Designing an antibody against the ascorbate-specific PTS IIB component

The target was the ascorbate-specific IIB component of a phosphotransferase system (PTS) from Bacillaceae. Its site combined a glycine-rich loop with neighbouring helices and loops.

Target sequence: MNKKPEILMVCGAGLGSSFACEMNVEDVLKEQNMEAKLSHCDISTASSTPADVIVTGANFESQFKQYDIQIPIIYLQRMVDKNEIRDKLLPELEKL

Starting antibody Fv: VH: QVQLQQSDAELVKPGASVKISCKASGYTFTSYYMHWAKQKPEQGLEWIGYIHPKDGDTKYNEKFKGKATLTADKSSSTAYMQLNSLTSEDSAVYFCKRSYPDHWGQGTTLTVSS VL: DIQMTQSPASLSVSVGETVTITCRASENVFDELAWYQQKQGKSPQLLVYAADVLVDGVPSRFSGSGSGTQYSLKINSLQSEDFGSYYCQHELDYPLTFGGGTRLEIK

Here is the predicted structure of the unmutated complex.
């Protein structure tokens, strides 16, 4: 890829799980010797925030389907599950 | 060292307004959400709402819409909560809290007395 | 709104005892649940988030568990510094409601 991918974590504002998700993504990237630009926001601003991939909780799936979002969205059952993040995120990053 | 310093206790009359400040230091103010909560002495905590200082995005508990207004001043790294049309039911301790990693202000006691 | 029913409202216990505090949500909160400790006259402090993740520095005698609508905070072998009030809060959707609290007092 020609630049660092931008990964946006979307969860409720200021919840521990969203910050923990960002840290776990950072750890997974380090394991794979990969770099990315990480950020997080609330769902209310997610559709207007630039990103290459969105990572969010499965409970938000119905809300995201109402938007016309053209980038990949990864739905996690647990935002703090590092193994789930590894299994779902890495294949999507390889496509970028 | 992360610190949230809230303004001093207020004693006000019914019908007045008050603006409680929460000055942040020790971290990037615009990178975290700021939440507000209310606590009466023998009651639980109530979530009032949040503001994201980066863009001013706010969300309010419906119970506090029209009562509370949340703002943030990026240049001073200070969040504010204005409470309007005060009654004795607004007497409480009010906290600001940064999003995770969790950090709370010391609380501001508001007493509304006739 | 999601209601959080916390029990017991208060509890008198001795140092060294094991305590379990429960929190029931009116609907599934998908493990988006936090526990706070508040000592007399102080601000709350986060102990647990995501139902079972301990904040760095919180003693291992604290543990969170549960799923769906039923969650618990367990305190093994209570210490004198553990007395105070405890609150759960769901973090799934707005408003982010708290449980009614549990006052943990010295017997």
């Amino acid at each position: 890829m020609n630049k660092k991918p931008e990964i946006l974590m979307v969860c409720g504002a200021g919840l521990g799980s969203s910050f923990a998700c960002e840290m776990n993504v950072e750890d997974v990237l380090k394991e794979q010797n990969m770099e990315a630009k990480l950020s997080h926001c609330d769902i209310s601003t997610a559709s207007s925030t630039p990103a290459d991939v969105i990572v969010t909780g499965a409970n938000f799936e119905s809300q995201f389907k109402q938007y016309d979002i053209q980038i990949p969205i990864i739905y996690l059952q647990r935002m703090v599950d590092k193994n789930e993040i590894r299994d779902k995120l890495l294949p999507e990053l390889e496509k970028l | 060292q992360v610190q949230l310093q809230q303004s001093d206790a207020e004693l006000v009359k019914p019908g007045a307004s008050v603006k409680i400040s929460c000055k942040a230091s020790g971290y990037t103010f615009t990178s975290y959400y700021m939440h507000w909560a209310k606590q009466k002495p023998e009651q639980g905590l109530e979530w009032i709402g949040y503001i994201h200082p980066k863009d001013g995005d706010t969300k309010y508990n419906e119970k506090f819409k029209g009562k509370a207004t949340l703002t943030a001043d990026k240049s001073s790294s200070t969040a504010y909560m204005q409470l309007n049309s005060l009654t004795s039911e607004d007497s409480a301790v009010y906290f600001c809290k940064r999003s995770y990693p969790d950090h709370w202000g010391q609380g501001t006691t508001l007493t509304v007395s006739s | 709104d999601i209601q959080m029913t916390q029990s017991p409202a208060s509890l008198s216990v001795s140092v060294g005892e094991t305590v379990t505090i429960t929190c029931r949500a009116s609907e599934n909160v998908f493990d988006e649940l936090a526990w706070y400790q508040q000592k007399q006259g102080k601000s709350p402090q986060l102990l647990v988030y995501a139902a079972d993740v301990l904040v760095d520095g919180v003693p291992s005698r604290f543990s969170g568990s549960g799923s769906g609508t039923q969650y618990s905070l367990k305190i093994n072998s209570l210490q004198s510094e553990d007395f105070g009030s405890y609150y759960c809060q769901h973090e799934l959707d707005y408003p982010l409601t708290f449980g009614g609290g549990t006052r943990l007092e010295i017997k």

H: and L: mark the antibody's heavy and light chains, each numbered sequentially, and target residues carry no prefix. Every structure and effect on binding described here came from computation rather than experiment.

At the start, H:Tyr100 lay against Gly16 and Phe19, while L:Tyr94 hydrogen-bonded to Asp42 and the Ala13 backbone. L:Phe30 rested on Asn59, and L:Asp31 and L:Asp52 formed salt bridges with Arg78. Each mutant was built on the best design so far, the current lead, and compared with it.

The first mutant, L:Phe30Tyr/L:Leu92Ser, appeared to leave predicted affinity far higher. The tyrosine kept the ring contact with Asn59 and also reached Ala58. Where leucine had only grazed Asn59 and Phe60, serine hydrogen-bonded to Asn59 through its own backbone, and neighbouring L:Asp93 gained a bond to Gln63. A smaller side chain may have let this loop settle against the polar helix, although neither mutation was tested alone. Both were carried forward.

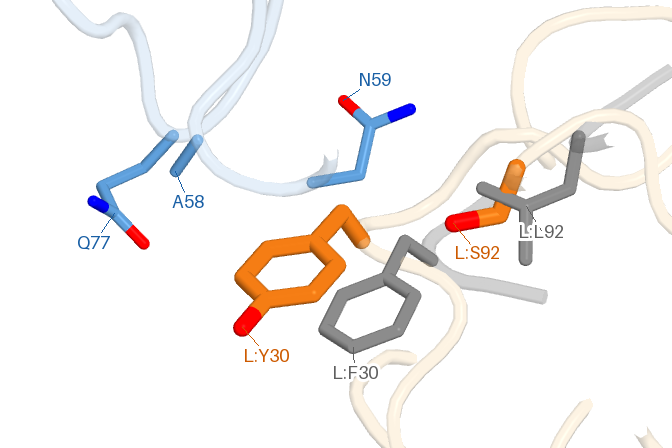
L:Phe30Tyr/L:Leu92Ser beside Ala58, Asn59 and Gln77, with old side chains gray, new ones orange and target residues blue. Dashes in these pictures mark polar contacts in a single prediction; some don't hold up in repeat predictions, and the text doesn't count them.

For L:Tyr30Ser/L:Tyr49His/L:Tyr94Arg, the modelled consequence was a large loss of binding. Serine no longer reached Ala58, and histidine traded contact with Gly16 and Ser17 for a faint touch on Ala20 and Val80. Arginine replaced the hydrogen bonds of L:Tyr94 with a salt bridge to Asp42 and contact with Ala13, but the antibody shifted and H:His35 lost its bond to the Ala13 backbone. The new charge pair apparently could not repay the disturbed fit.

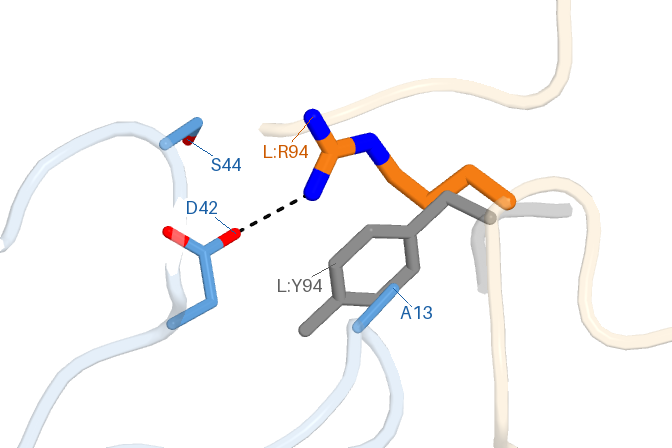
L:Tyr94Arg near Ala13, Asp42 and Ser44, with the earlier antibody overlaid on the new pose.

As a result of L:Tyr30Gly/L:Ala50Gly, predicted affinity fell sharply. In the current lead, the tyrosine covered Ala58 and Asn59 and the alanine met Val80. Glycine removes such surfaces and loosens the backbone, a plausible cause, but the mutant could not be placed reliably enough to read its contacts.

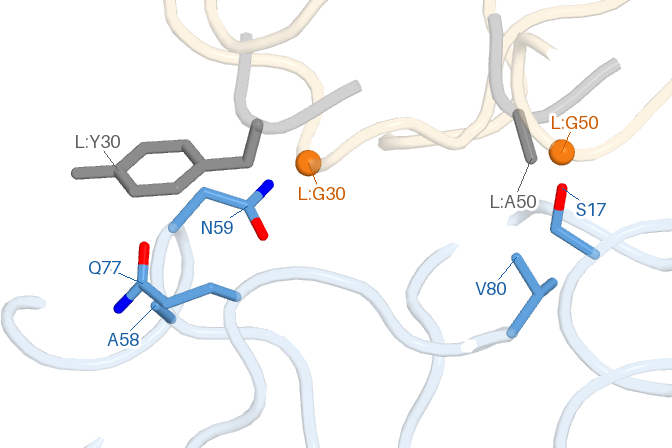
L:Tyr30Gly/L:Ala50Gly with Ser17, Ala58, Asn59, Gln77 and Val80.

Computed against the current lead, H:Tyr100Lys/L:Asp52Leu/L:Tyr94Ile was strongly negative for binding. H:Tyr100 had lain across Leu15, Gly16 and Phe19, L:Asp52 had paired with Arg78, and L:Tyr94 had bonded to Ala13 and Asp42. No dependable arrangement emerged for the mutant, so the cost of removing the rings and the charge could only be inferred.

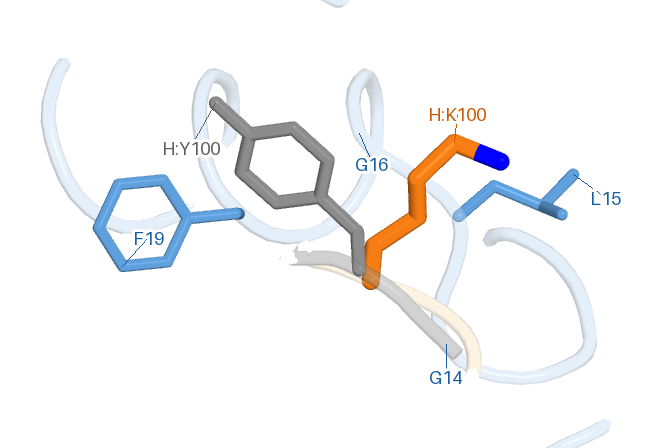
H:Tyr100Lys near Gly14, Leu15, Gly16 and Phe19, with the mutant overlaid on the earlier pose.

Between the current lead and H:His35Val/L:Ala51Asp/L:Asp52Gln, the better predicted binder was the lead. Valine could not supply the histidine's hydrogen bond to the Ala13 backbone, and glutamine reduced the Arg78 salt bridge to a passing touch. The new L:Asp51 made no lasting contact, although alanine there had brushed Arg78. Moving the negative charge along by one residue thus failed to preserve the pairing.

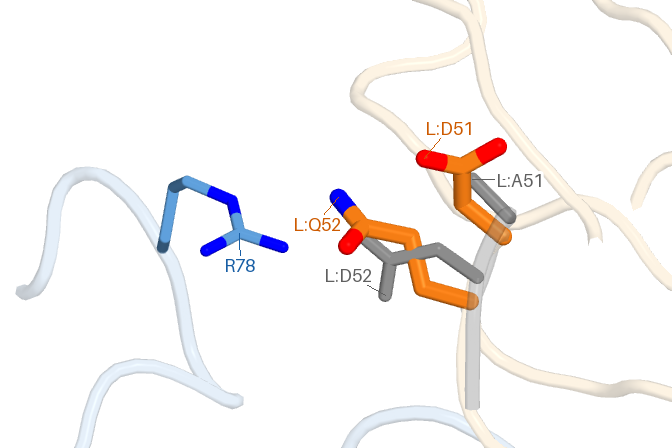
L:Ala51Asp/L:Asp52Gln beside Arg78, with the earlier antibody overlaid on the new pose.

With H:Tyr33Phe/H:Tyr100Asp/L:Tyr94Leu swapped in, the antibody ended up a weaker predicted binder. H:Phe33 kept Ala13 and Gly14 and added Asp42. H:Asp100 hydrogen-bonded to Ser18 and the Phe19 backbone but gave up Gly14, Leu15 and Gly16, while L:Leu94 lost the tyrosine's bonds and merely skimmed Leu15. New polar bonds were probably poor compensation for aromatic cover, since a carboxylate is costly to strip of water.

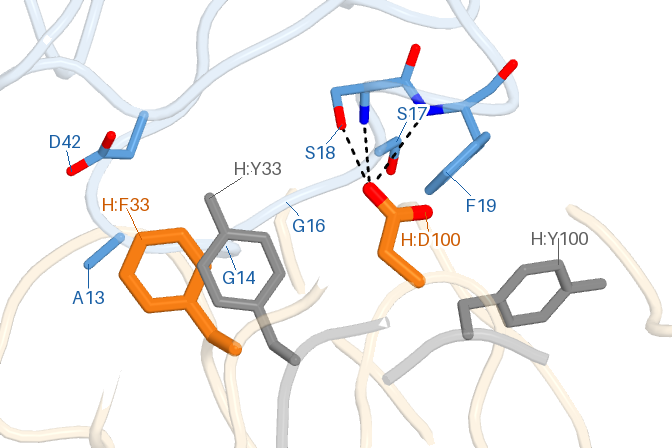
H:Tyr33Phe/H:Tyr100Asp among target residues including Ala13, Gly14, Ser18, Phe19 and Asp42.

H:Asp57Gln/H:Ser99Thr/L:Tyr30Phe seemed to leave modelled affinity lower. Glutamine removed a negative charge near Asp42 but exchanged a hydrogen bond to Ser44 for contact with Thr45. Serine had fitted against Gly14, whereas the branched threonine only brushed Gly14 and Leu15. Returning to L:Phe30 forfeited Ala58, suggesting that the tyrosine hydroxyl added useful reach, though its share of the loss was not isolated.

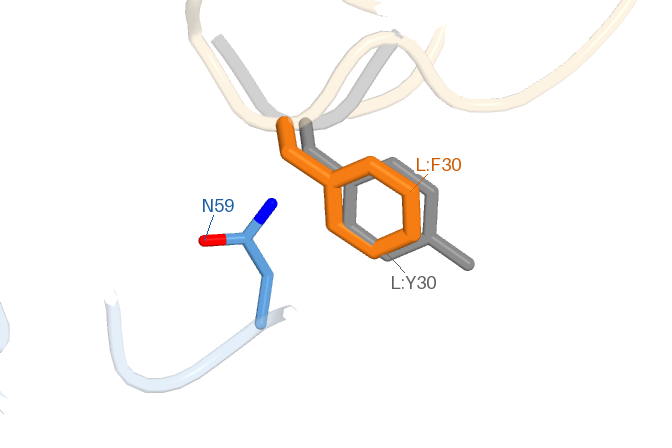
L:Tyr30Phe beside Asn59, with the earlier antibody overlaid on the new pose.

The predicted consequence of H:Tyr50Glu/L:Tyr30Asn/L:Tyr94Phe for complex formation was a large loss. H:Tyr50 had touched Ala13 and hydrogen-bonded to Asp42, whereas glutamate set a like charge beside that aspartate and probably repelled it. L:Asn30 kept Asn59 but not Ala58, and L:Phe94 leaned on Ala13 without the former hydrogen bonds. The antibody moved, breaking the link from H:His35 to Ala13.

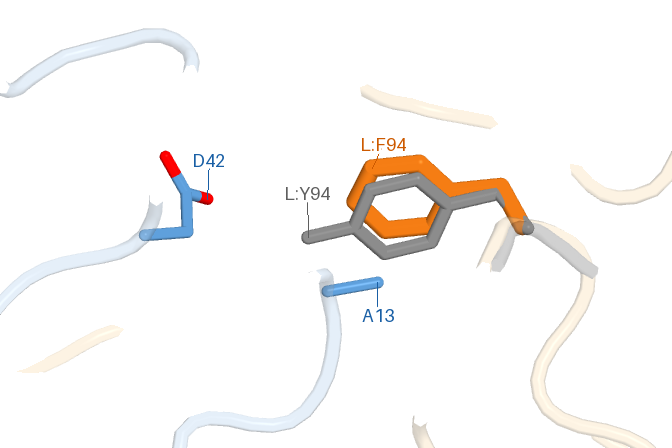
L:Tyr94Phe near Ala13 and Asp42, with the earlier antibody overlaid on the new pose.

As a result of H:Tyr100Phe/L:Asp31His/L:Tyr94Phe, computed affinity increased. H:Phe100 preserved the contacts with Leu15, Gly16 and Phe19 and the backbone bond to Gly14, so the hydroxyl looked dispensable. L:His31 stayed against Arg78 without the salt bridge, and L:Phe94 lost its hydrogen bonds and only grazed Ala13. These contacts did not explain the gain, but L:Phe94 was evidently tolerable in this company. This mutant became the current lead.

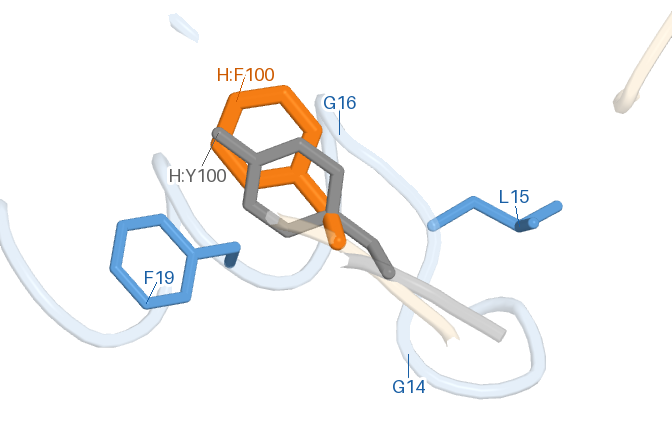
H:Tyr100Phe with Gly14, Leu15, Gly16 and Phe19.

Against that new lead, L:Tyr30Phe/L:Ala50Leu was computed to be strongly negative for binding. Alanine had nestled against Val80 with its backbone bonded to Arg78, but leucine lay against Ser17 instead. L:Phe30 left Ala58, touching Gln63 and bonding to Asn59 through its backbone. The whole antibody shifted, and H:Tyr33 and H:His35 lost their hold on Ala13. Leucine may have been too bulky for the space that alanine filled.

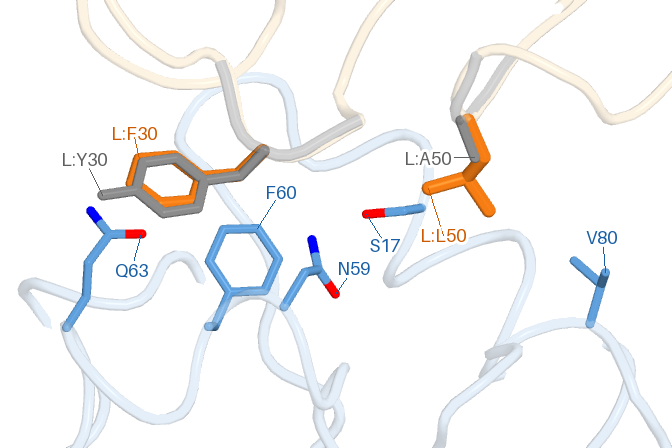
L:Tyr30Phe/L:Ala50Leu near Ser17, Asn59, Gln63 and Val80, with the earlier antibody overlaid on the new pose.

Of the current lead and L:Asp52Ile/L:Phe94His, the lead was predicted to bind far better. Histidine restored a hydrogen bond to Asp42, but isoleucine lost the salt bridge and scarcely reached Arg78. As the antibody repositioned, L:Ala50 lost its bond to Arg78 and L:Val53 left Val80. The aspartate may therefore have steadied its whole loop, consistent with the setbacks that accompanied leucine and glutamine there.

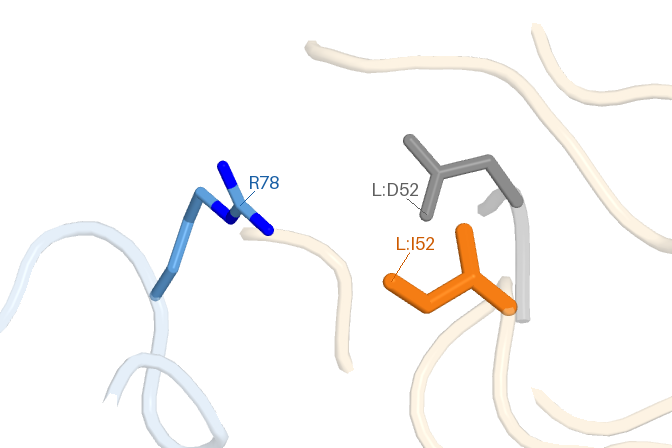
L:Asp52Ile beside Arg78.

Swapping in H:His52Asp/H:Thr58Ala/L:Asp93His gave a stronger predicted binder. Neither heavy-chain position engaged the target consistently, before or after. L:His93 exchanged the aspartate's bond to Gln63 for one to the Asn59 backbone and also lay against that residue, while H:Phe100 lost its backbone bond to Gly14. Histidine offers both a flat surface and polar nitrogens, which may have suited Asn59, although indirect heavy-chain effects remained possible. All three mutations were carried forward.

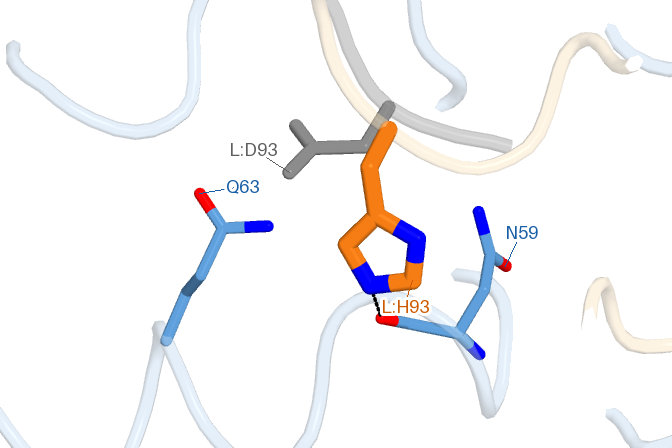
L:Asp93His with Asn59 and Gln63.

L:His31Gln/L:Tyr49Leu/L:Ser92Leu appeared to leave expected affinity far lower. Glutamine hardly touched Arg78, where histidine had rested, while L:Leu49 retained Gly16. L:Leu92 abandoned the Asn59 bond for contact with Phe60 and a backbone bond to Ala13. The antibody shifted, and H:Tyr33 and H:His35 parted from Ala13. As in the first mutant, a small residue seemed to suit L:92 better.

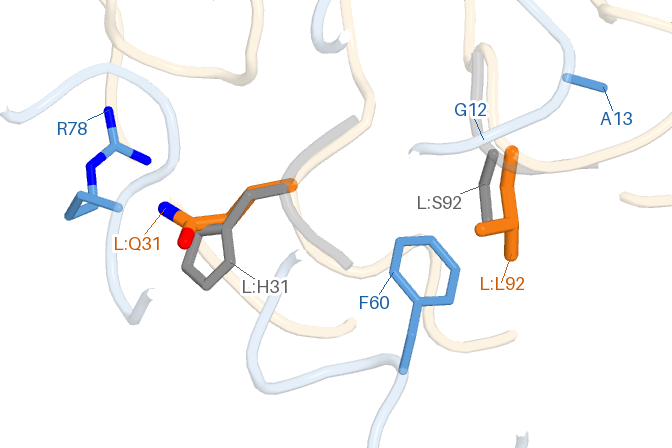
L:His31Gln/L:Ser92Leu near Gly12, Ala13, Phe60 and Arg78, with the earlier antibody overlaid on the new pose.

H:Tyr32Asn/H:Asp55Asn/H:Asp57Asn made no appreciable difference to modelled complex formation. None of these positions held a persistent target contact in either the current lead or the mutant, which probably explained their tolerance. H:Tyr50 regained its hydrogen bond to Asp42 without evident benefit, and the mutations were not kept.

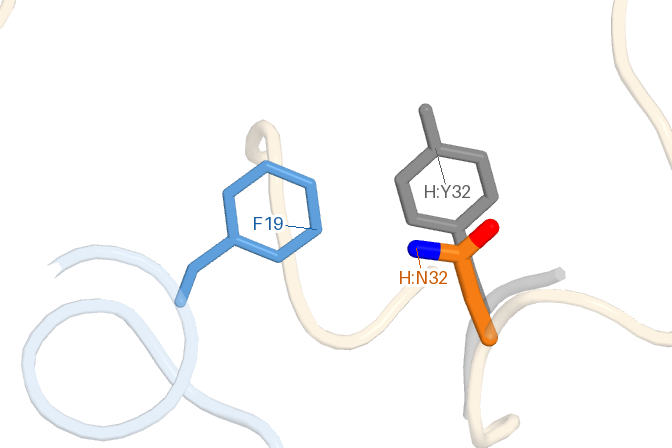
H:Tyr32Asn with Phe19.

After H:Met34Ile/L:Leu33Val, predicted affinity held about level. Both were conservative hydrophobic exchanges at positions with no sustained target contact before or after, and the current lead was retained.

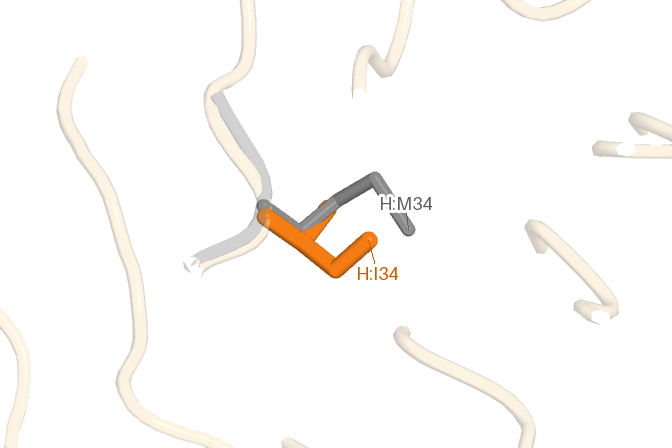
H:Met34Ile, with no target residue near enough to be drawn.

Computed against the current lead, H:Lys59Val/H:Phe100Asn/L:Leu96Gly was negative for binding. Valine removed the lysine's salt bridge to Asp42, and glycine erased light contacts with Ala13 and Leu15. Asparagine kept Leu15 and Phe19 and recovered the backbone bond to Gly14, but lost Gly16, while H:Ser99 lost its own bond to Gly14. The missing charge pair and ring were both plausible causes.

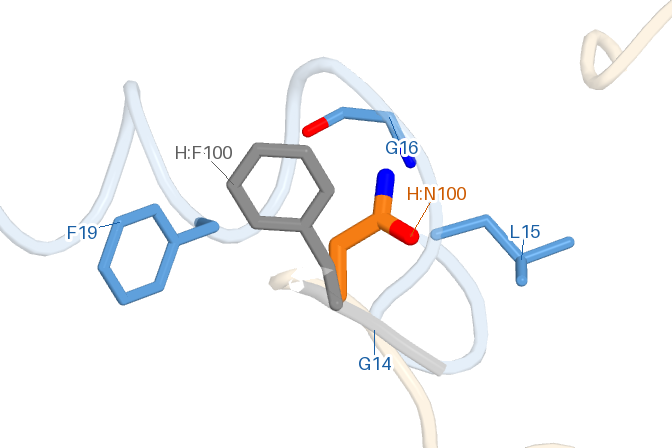
H:Phe100Asn with Gly14, Leu15, Gly16 and Phe19.

The best design overall was therefore the twelfth mutant, predicted to bind far better than the starting antibody, with a confidently modelled interface. It carried H:His52Asp/H:Thr58Ala/H:Tyr100Phe and L:Phe30Tyr/L:Asp31His/L:Leu92Ser/L:Asp93His/L:Tyr94Phe.

Final sequence: VH: QVQLQQSDAELVKPGASVKISCKASGYTFTSYYMHWAKQKPEQGLEWIGYIDPKDGDAKYNEKFKGKATLTADKSSSTAYMQLNSLTSEDSAVYFCKRSFPDHWGQGTTLTVSS VL: DIQMTQSPASLSVSVGETVTITCRASENVYHELAWYQQKQGKSPQLLVYAADVLVDGVPSRFSGSGSGTQYSLKINSLQSEDFGSYYCQHESHFPLTFGGGTRLEIK

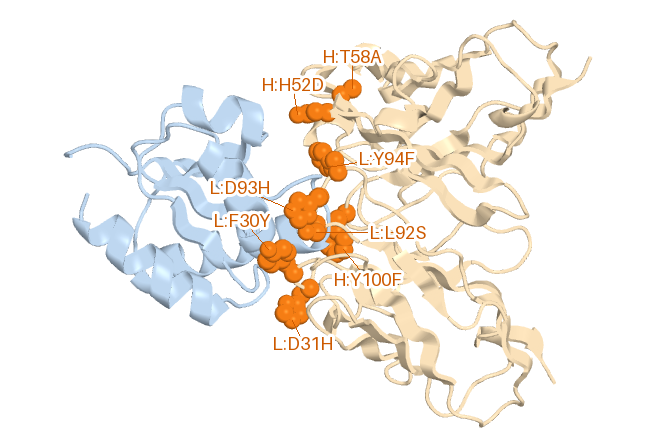
The whole final complex, with the target pale blue, the antibody pale orange and side chains that differ from the start as orange spheres.

Because mutations always came in groups, the target's preferences remained inferences. Along the glycine-rich loop and adjoining helix, the predictions favored an aromatic ring at H:100 over Leu15, Gly16 and Phe19, and phenylalanine or tyrosine at L:94 beside Ala13. Neither needed a hydroxyl. H:Tyr33 covered Ala13 and Gly14, while H:His35 and H:Ser99 supplied hydrogen bonds to their backbone.

Around Asn59, the predictions favored tyrosine at L:30, a small serine at L:92 and histidine at L:93. Near Arg78 and Val80 they favored aspartate at L:52 and alanine at L:50, whereas the charge at L:31 was expendable. Asp42 was paired with lysine at H:59.

The changes to avoid were an acid at H:50, polar nonaromatic residues at H:100, loss of the L:52 charge, glycine or leucine at L:50, and leucine at L:92. Every mutant seen to shift the antibody on the target was predicted to bind far worse, even when it gained a hydrogen bond or salt bridge, so the predictions favored refining contacts within the existing fit.